User: A methionine lies along one helix of this site, with arginines further up the same helix and glutamates on a neighbouring one. The protein is a PadR family transcriptional regulator from a Gemmatimonadota bacterium.

Target: MARKNTSEMAVMGLLAMGARTGYDVRKDCEEKLSHFWSESYGQIYPVLRALHERGWVDREPVAGGGPTRYEHQLTDEGLAALQEWIAAPPQPLRVRDELLLKLFLGRLVDRKDLGVLLRAHAKRAGARRDGLLAIREMMKAGRSDLPDAPFWLVTVDFGIRSLEAQAEWAHASLKALGLEEVGEEDG

Starting minibinder: MKTEREKELERDIKILEKFFKAIIKMIKIIIDSGSGNESDKKYIKKLFRQFIDFLRYVIKKYR

Predicted starting complex, target first:
Amino acid sequence: MARKNTSEMAVMGLLAMGARTGYDVRKDCEEKLSHFWSESYGQIYPVLRALHERGWVDREPVAGGGPTRYEHQLTDEGLAALQEWIAAPPQPLRVRDELLLKLFLGRLVDRKDLGVLLRAHAKRAGARRDGLLAIREMMKAGRSDLPDAPFWLVTVDFGIRSLEAQAEWAHASLKALGLEEVGEEDG
Amino acid sequence: MKTEREKELERDIKILEKFFKAIIKMIKIIIDSGSGNESDKKYIKKLFRQFIDFLRYVIKKYR
Repeated sequence: MARKNTSEMAVMGLLAMGARTGYDVRKDCEEKLSHFWSESYGQIYPVLRALHERGWVDREPVAGGGPTRYEHQLTDEGLAALQEWIAAPPQPLRVRDELLLKLFLGRLVDRKDLGVLLRAHAKRAGARRDGLLAIREMMKAGRSDLPDAPFWLVTVDFGIRSLEAQAEWAHASLKALGLEEVGEEDG
Repeated sequence: MKTEREKELERDIKILEKFFKAIIKMIKIIIDSGSGNESDKKYIKKLFRQFIDFLRYVIKKYR
């Protein structure tokens, strides 16, 4: 019932995948989720505490650590809540794309300024795509036997396809605005 | 004719090269723009961590 926040579900999901500490959760967010999920890392420990207080997460103090350091795992009740949330329809995306807004307002500036933005976007998309391609190859070479690998690979594939589409869109926009330069198509 | 171990080593080295090239491309983007946004910095950190983890795997595998 409570849609308190999807950060709780992300944290519980990472615990279900093997994360134990707040550090593990932060590391996994950056490593496994960051191509599609933005998380406020300052909220991870408050979220873990709230989940513990709700009875969805158990915790044990870490030997030799400070009094606030814990290892966590889902309770049966927490796992059931997570499974119910996974099966439920996702919330719609809320899109606020600054590049698109700048392009929409583009009559108000020199088109060459928009060309700079579009070329930078294409380069960034290509570089990020290359990174996800490397991650995909790594997973196929050495991590394909992990139970979570097929599901992670589907999200990586989404990232690759999205970044390819964004680079294609940027080049098409440069053409539509008459901003193509010699050498833009090499590669 | 290469052995299976030699073929796997070549593949693993190519994967390391792909990580390194992607990291360098992102660094160039940050330099060219004058500053990277927080998302770019997180992406570089992600790639570097994955690169180091895979490098450790390769070293262990071939020794």

How does the binder sit on it?

Expert: Its first helix runs along the target from K123 to A141, past that methionine, M138. Its second faces R124, R128 and M138, plus the E30 and E31 patch. All structures and binding changes here are computed predictions, not measurements. Each candidate carries binder mutations and is compared with the working design, the best so far.

User: Is F19W+K45I+Y57L expected to bind less well than the starting design?

Expert: Yes, far weaker binding is predicted. Binder F19 rests on target A134, I135 and M138, K45 pairs with target E30, and Y57 grazes the site's edge. Tryptophan may crowd that hydrophobic patch, and isoleucine cannot form a salt bridge, but the candidate has no reliable pose to show what matters.

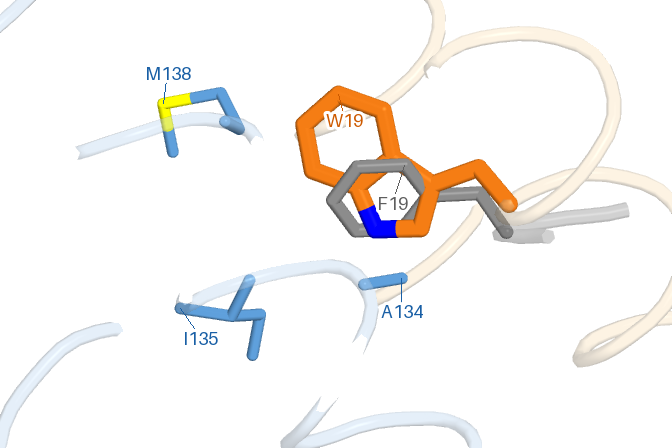
F19W beside target A134, I135 and M138, with the old side chain gray, the new one orange and target residues blue. In every panel, a dashed line is a polar contact in that particular model; the description keeps to bonds found in a majority of the models.

User: Is predicted binding lower or higher after Y43T+Q50R?

Expert: Neither; essentially the same. On the second helix, threonine gives up tyrosine's hydrogen bonds to the target backbone but forms one with R128. R50 gains a salt bridge to target E31 while approaching the positive R143, so gains and costs may cancel.

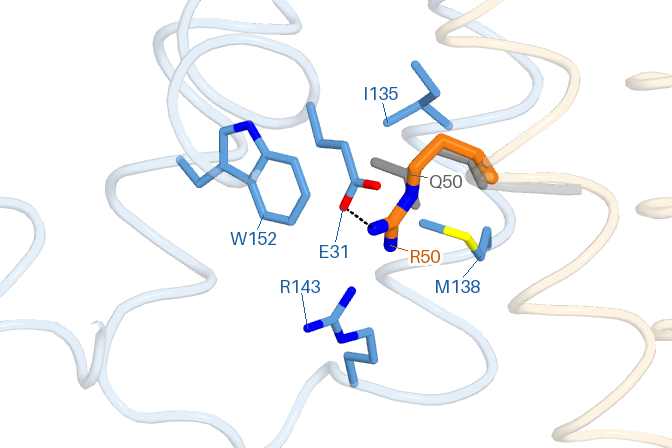
Q50R with target E31, M138 and R143.

User: Is D40Q+D53S something I'd regret ordering, binding-wise?

Expert: Probably; predicted binding gets much worse. Binder D40 forms salt bridges with target R124 and R128, which neutral glutamine only brushes, and binder S39 and Y43 each lose a hydrogen bond. That probably outweighs any relief from removing D53's charge near target E31.

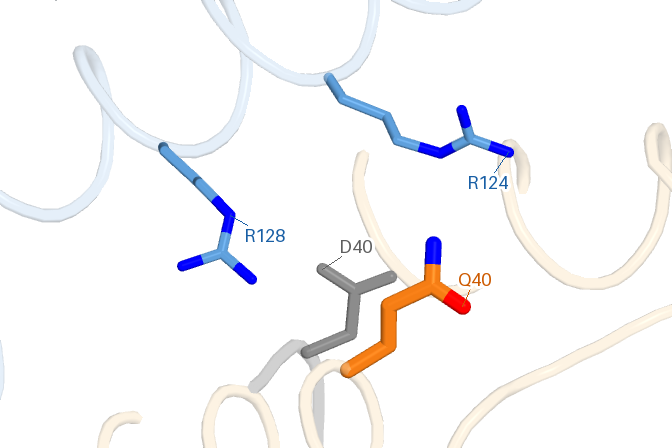
D40Q with target R124 and R128.

User: What happens to binding if we go with D12L+K18Y+R49Y?

Expert: It is predicted to weaken. On the first helix, position 12 stays marginal and Y18 adds contact with target L133. On the second, Y49 loses arginine's salt bridge to target E30 and its packing on K27, a possible cost that isn't isolated here.

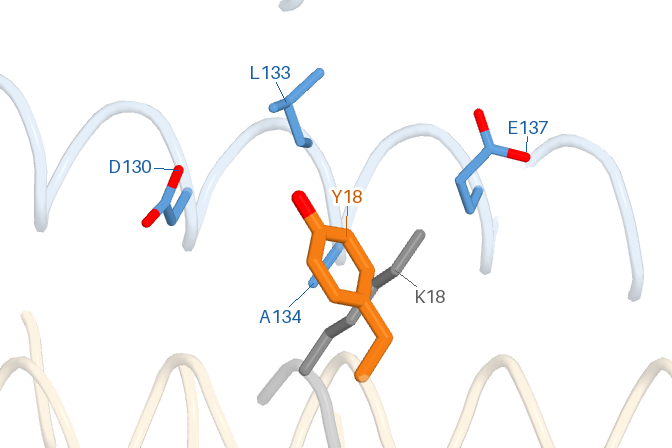
K18Y with target L133 and A134.

User: Is weaker binding predicted for I29E+F54V?

Expert: Yes, the expected drop is large. Binder I29 lies against target K123 and R124; glutamate keeps only R124 and forms no salt bridge, despite the opposite charges. V54 still touches target M138, with a smaller side chain. Poorer hydrophobic packing at either end could be responsible.

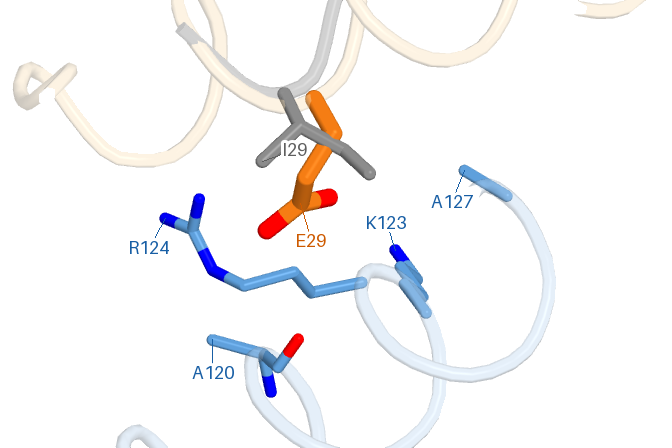
I29E with target K123 and R124.

User: Does predicted binding go up or down with D12P+F54W?

Expert: Down. W54 stays on target M138, but binder K18 and F19 lose A134, and F19 also loses I135. Proline may distort the first helix, or the larger ring may shift how the binder sits.

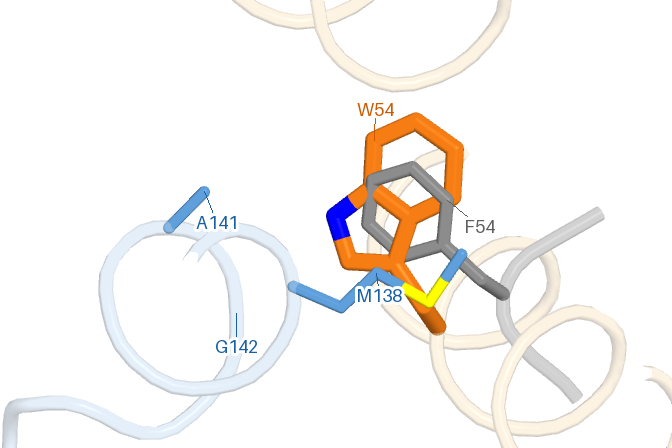
F54W with target M138, A141 and G142.

User: Would I regret ordering R11I+I15H+D40I?

Expert: Probably; modelled binding falls sharply. Binder R11 ordinarily touches target A141, I15 lies on E137 and M138, and D40 holds the arginine pair. With no dependable pose, I can only suspect the missing D40 charge and the more polar histidine.

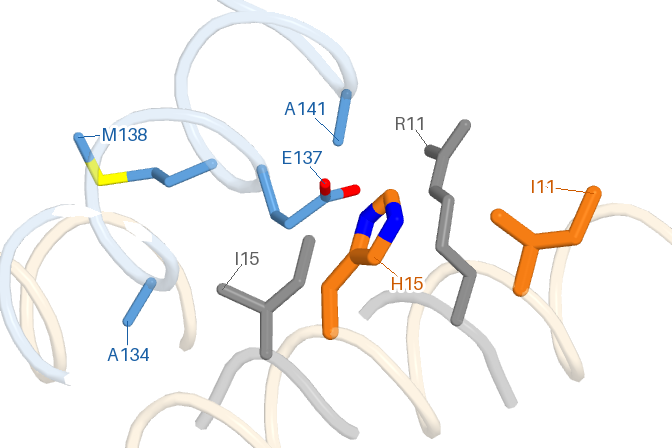
I15H and R11I with target E137, M138 and A141.

User: What if we go with Q50E+F54Q?

Expert: Predicted binding is roughly unchanged. Both new side chains only skim target M138, while binder K46 gains a hydrogen bond to the backbone of target E31. That may compensate; evidently a ring at 54 isn't always required.

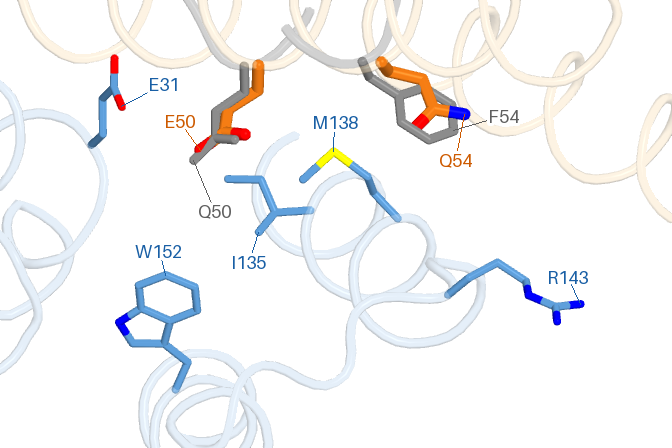
Q50E and F54Q with target E31 and M138.

User: Would one anticipate D12E+F19V+R49Y to trail the working design?

Expert: Yes, weaker binding is predicted. V19 no longer reaches target I135, and binder R11, K18 and A22 lose contacts too, suggesting a looser first helix. E12 makes no lasting contact, and Y49 again forfeits the salt bridge to target E30.

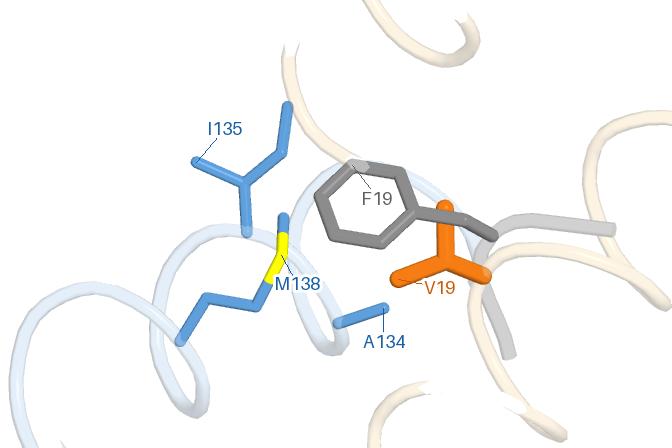
F19V with target A134, I135 and M138.

User: Is predicted binding lower or higher after Y43T+Q50N?

Expert: Higher, so this becomes the working design. T43 hydrogen-bonds to and packs against target R128. N50 trades M138 for E31 and I135, hydrogen-bonding to E31's backbone, and binder K46 gains contacts with target E31 and H35. Since Y43T with Q50R gives no gain, asparagine suits position 50 better than arginine, perhaps because its short amide fits against that backbone.

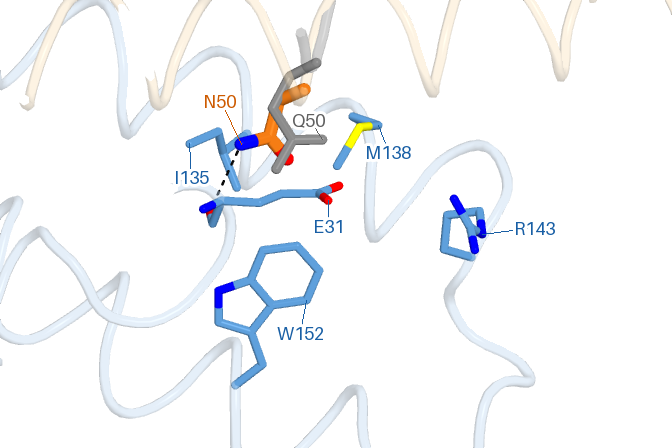
Q50N with target E31, I135 and M138.

User: Is D12S+K46M+R49F an order I'd regret?

Expert: Not really; predicted binding holds level. M46 loses lysine's hydrogen bonds to target E31 and H35 but adds hydrophobic contact with L132. F49 lies on target E30 and E31 without a salt bridge, so that bridge looks dispensable here. S12 makes no persistent contact.

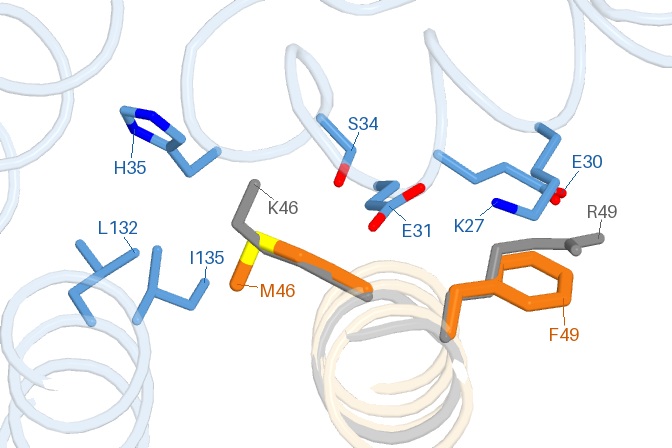
K46M and R49F with target E30, E31, H35 and L132.

User: What happens to binding with S39K+F54A?

Expert: It is predicted to get much weaker. Binder S39 hydrogen-bonds to target R128; lysine loses that bond and brings a positive side chain beside it. A54 offers target M138 only a methyl group. Either could hurt.

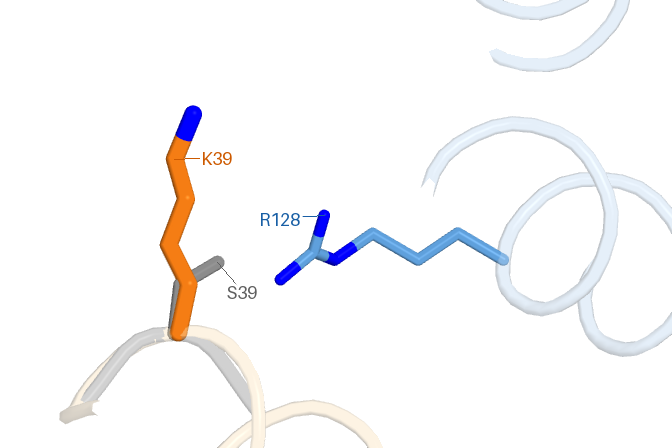
S39K with target R128.

User: Is K25W+I29L+F54Y expected to bind less well?

Expert: Yes, far less well by prediction. W25 lies across target G126, A127 and D130 but loses lysine's salt bridge to D130. L29 and Y54 keep their predecessors' partners. The lost bridge is the visible suspect, though the contacts hardly explain so large a fall.

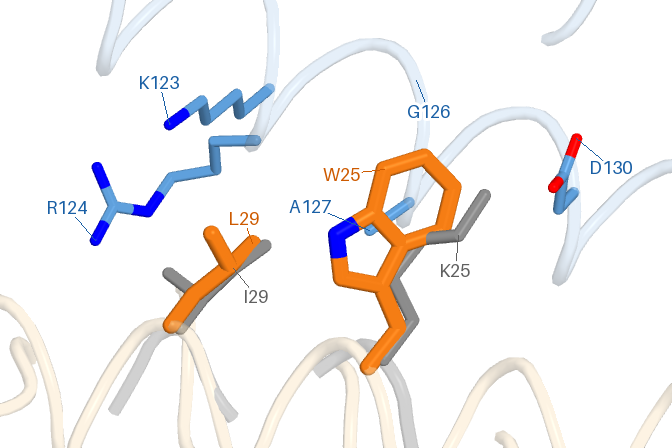
K25W and I29L with target K123, R124, A127 and D130.

User: Does predicted binding rise or fall with K18M+K46L+Y57W?

Expert: It rises, and these mutations join the working design. Where K18 only grazes the target, M18 settles against L133, A134 and E137. L46 gives up lysine's hydrogen bonds but keeps target E31 and I135, and W57 covers G142 as tyrosine does. Better hydrophobic packing is a plausible cause, though no single mutation can be credited.

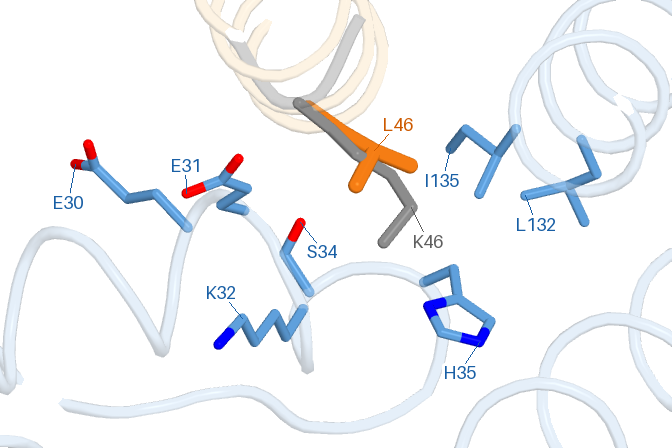
K46L with target E31, H35 and I135.

User: Would I regret ordering T43V+N50D+F54V?

Expert: Probably; computed binding is far worse. Valine resembles threonine but lacks the hydroxyl, and V43 loses target R128. D50 loses the backbone hydrogen bond to target E31, which aspartate's side chain cannot donate, and its contact with I135. V54 stays on M138. The two lost bonds are likely contributors.

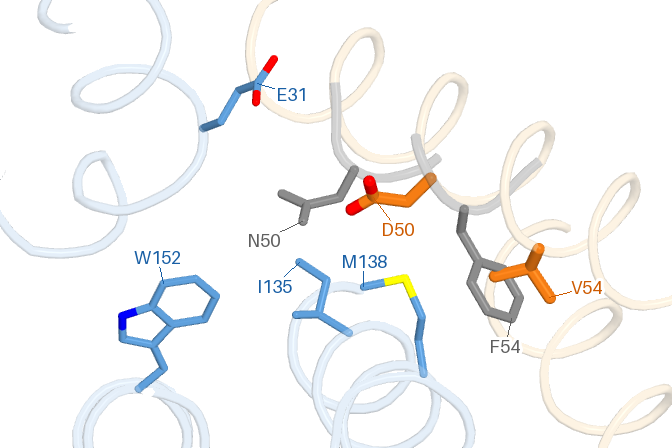
N50D and F54V with target E31, I135 and M138.

User: What if we go with I15D+K45R+F54A?

Expert: Predicted binding weakens greatly. D15 loses isoleucine's packing on target M138 and puts a negative charge near E137. A54 shrinks on M138, and binder N50 loses it, while R45 only brushes target E30. Uncovering the methionine may be the main cost.

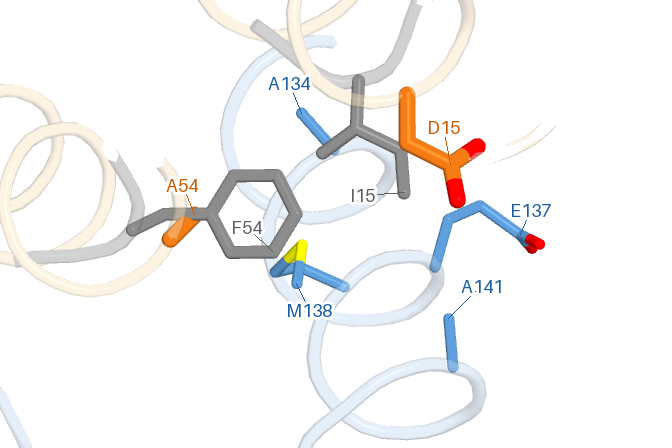
I15D and F54A with target E137, M138 and A141.

User: Is A22R+F54E predicted to bind less well than the working design?

Expert: Yes, much weaker binding is expected. R22 hydrogen-bonds to the backbone of target D130, and E54 forms a salt bridge with R143. Yet binder I15, M18 and W57 each lose a contact. Perhaps arginine props the helix away, or a charge sits poorly against target M138.

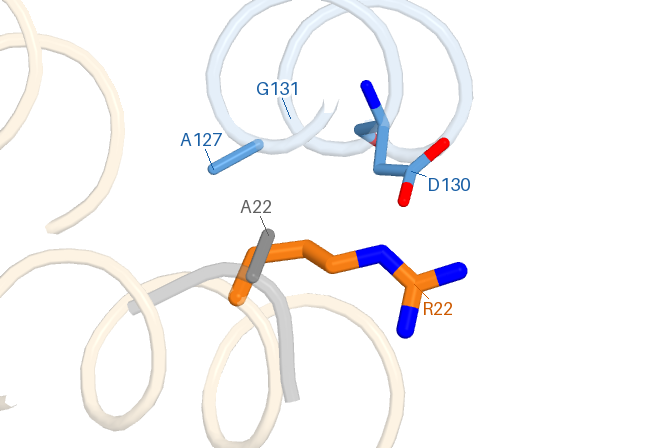
A22R with target A127, D130 and G131.

User: Which design comes out best overall?

Expert: The one carrying K18M+Y43T+K46L+Q50N+Y57W. It is predicted to bind far better than the start, with a confidently modelled interface.

Final sequence: MKTEREKELERDIKILEMFFKAIIKMIKIIIDSGSGNESDKKTIKLLFRNFIDFLRWVIKKYR

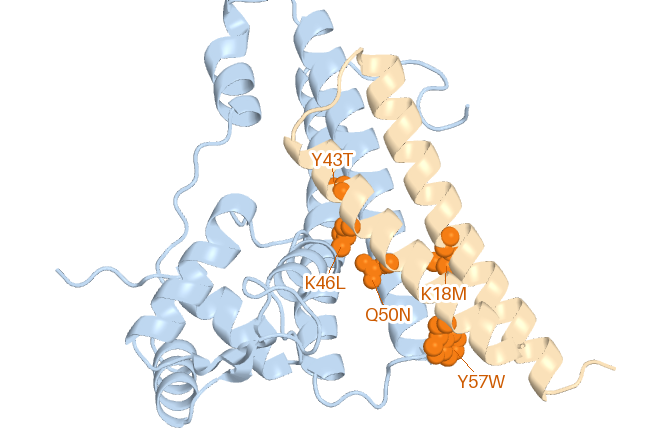
The whole final complex, target pale blue and binder pale orange, with side chains that differ from the start as orange spheres.

User: So what does this target want from a binder?

Expert: The predictions favor hydrophobic cover from target L133 to M138, supplied by binder I15, M18, F19, L46 and F54, with W57 over G142. Phenylalanine is the safest choice at 54, though glutamine is tolerated alongside Q50E. They also favor a small A22 against target D130, and I29 against K123 and R124.

The favored polar anchors are binder D40 for target R124 and R128, hydroxyls at 39 and 43 for R128, K25 for D130, and asparagine at 50 for the backbone of E31. Position 12 contributes little contact, and the salt bridge from 49 appears negotiable.

The predictions argue against removing D40's charge, putting a positive charge beside target R128, placing acids at binder 15 or 29, and cutting 19 or 54 down to small aliphatic side chains. Because the mutations come in groups, each of these preferences is an inference.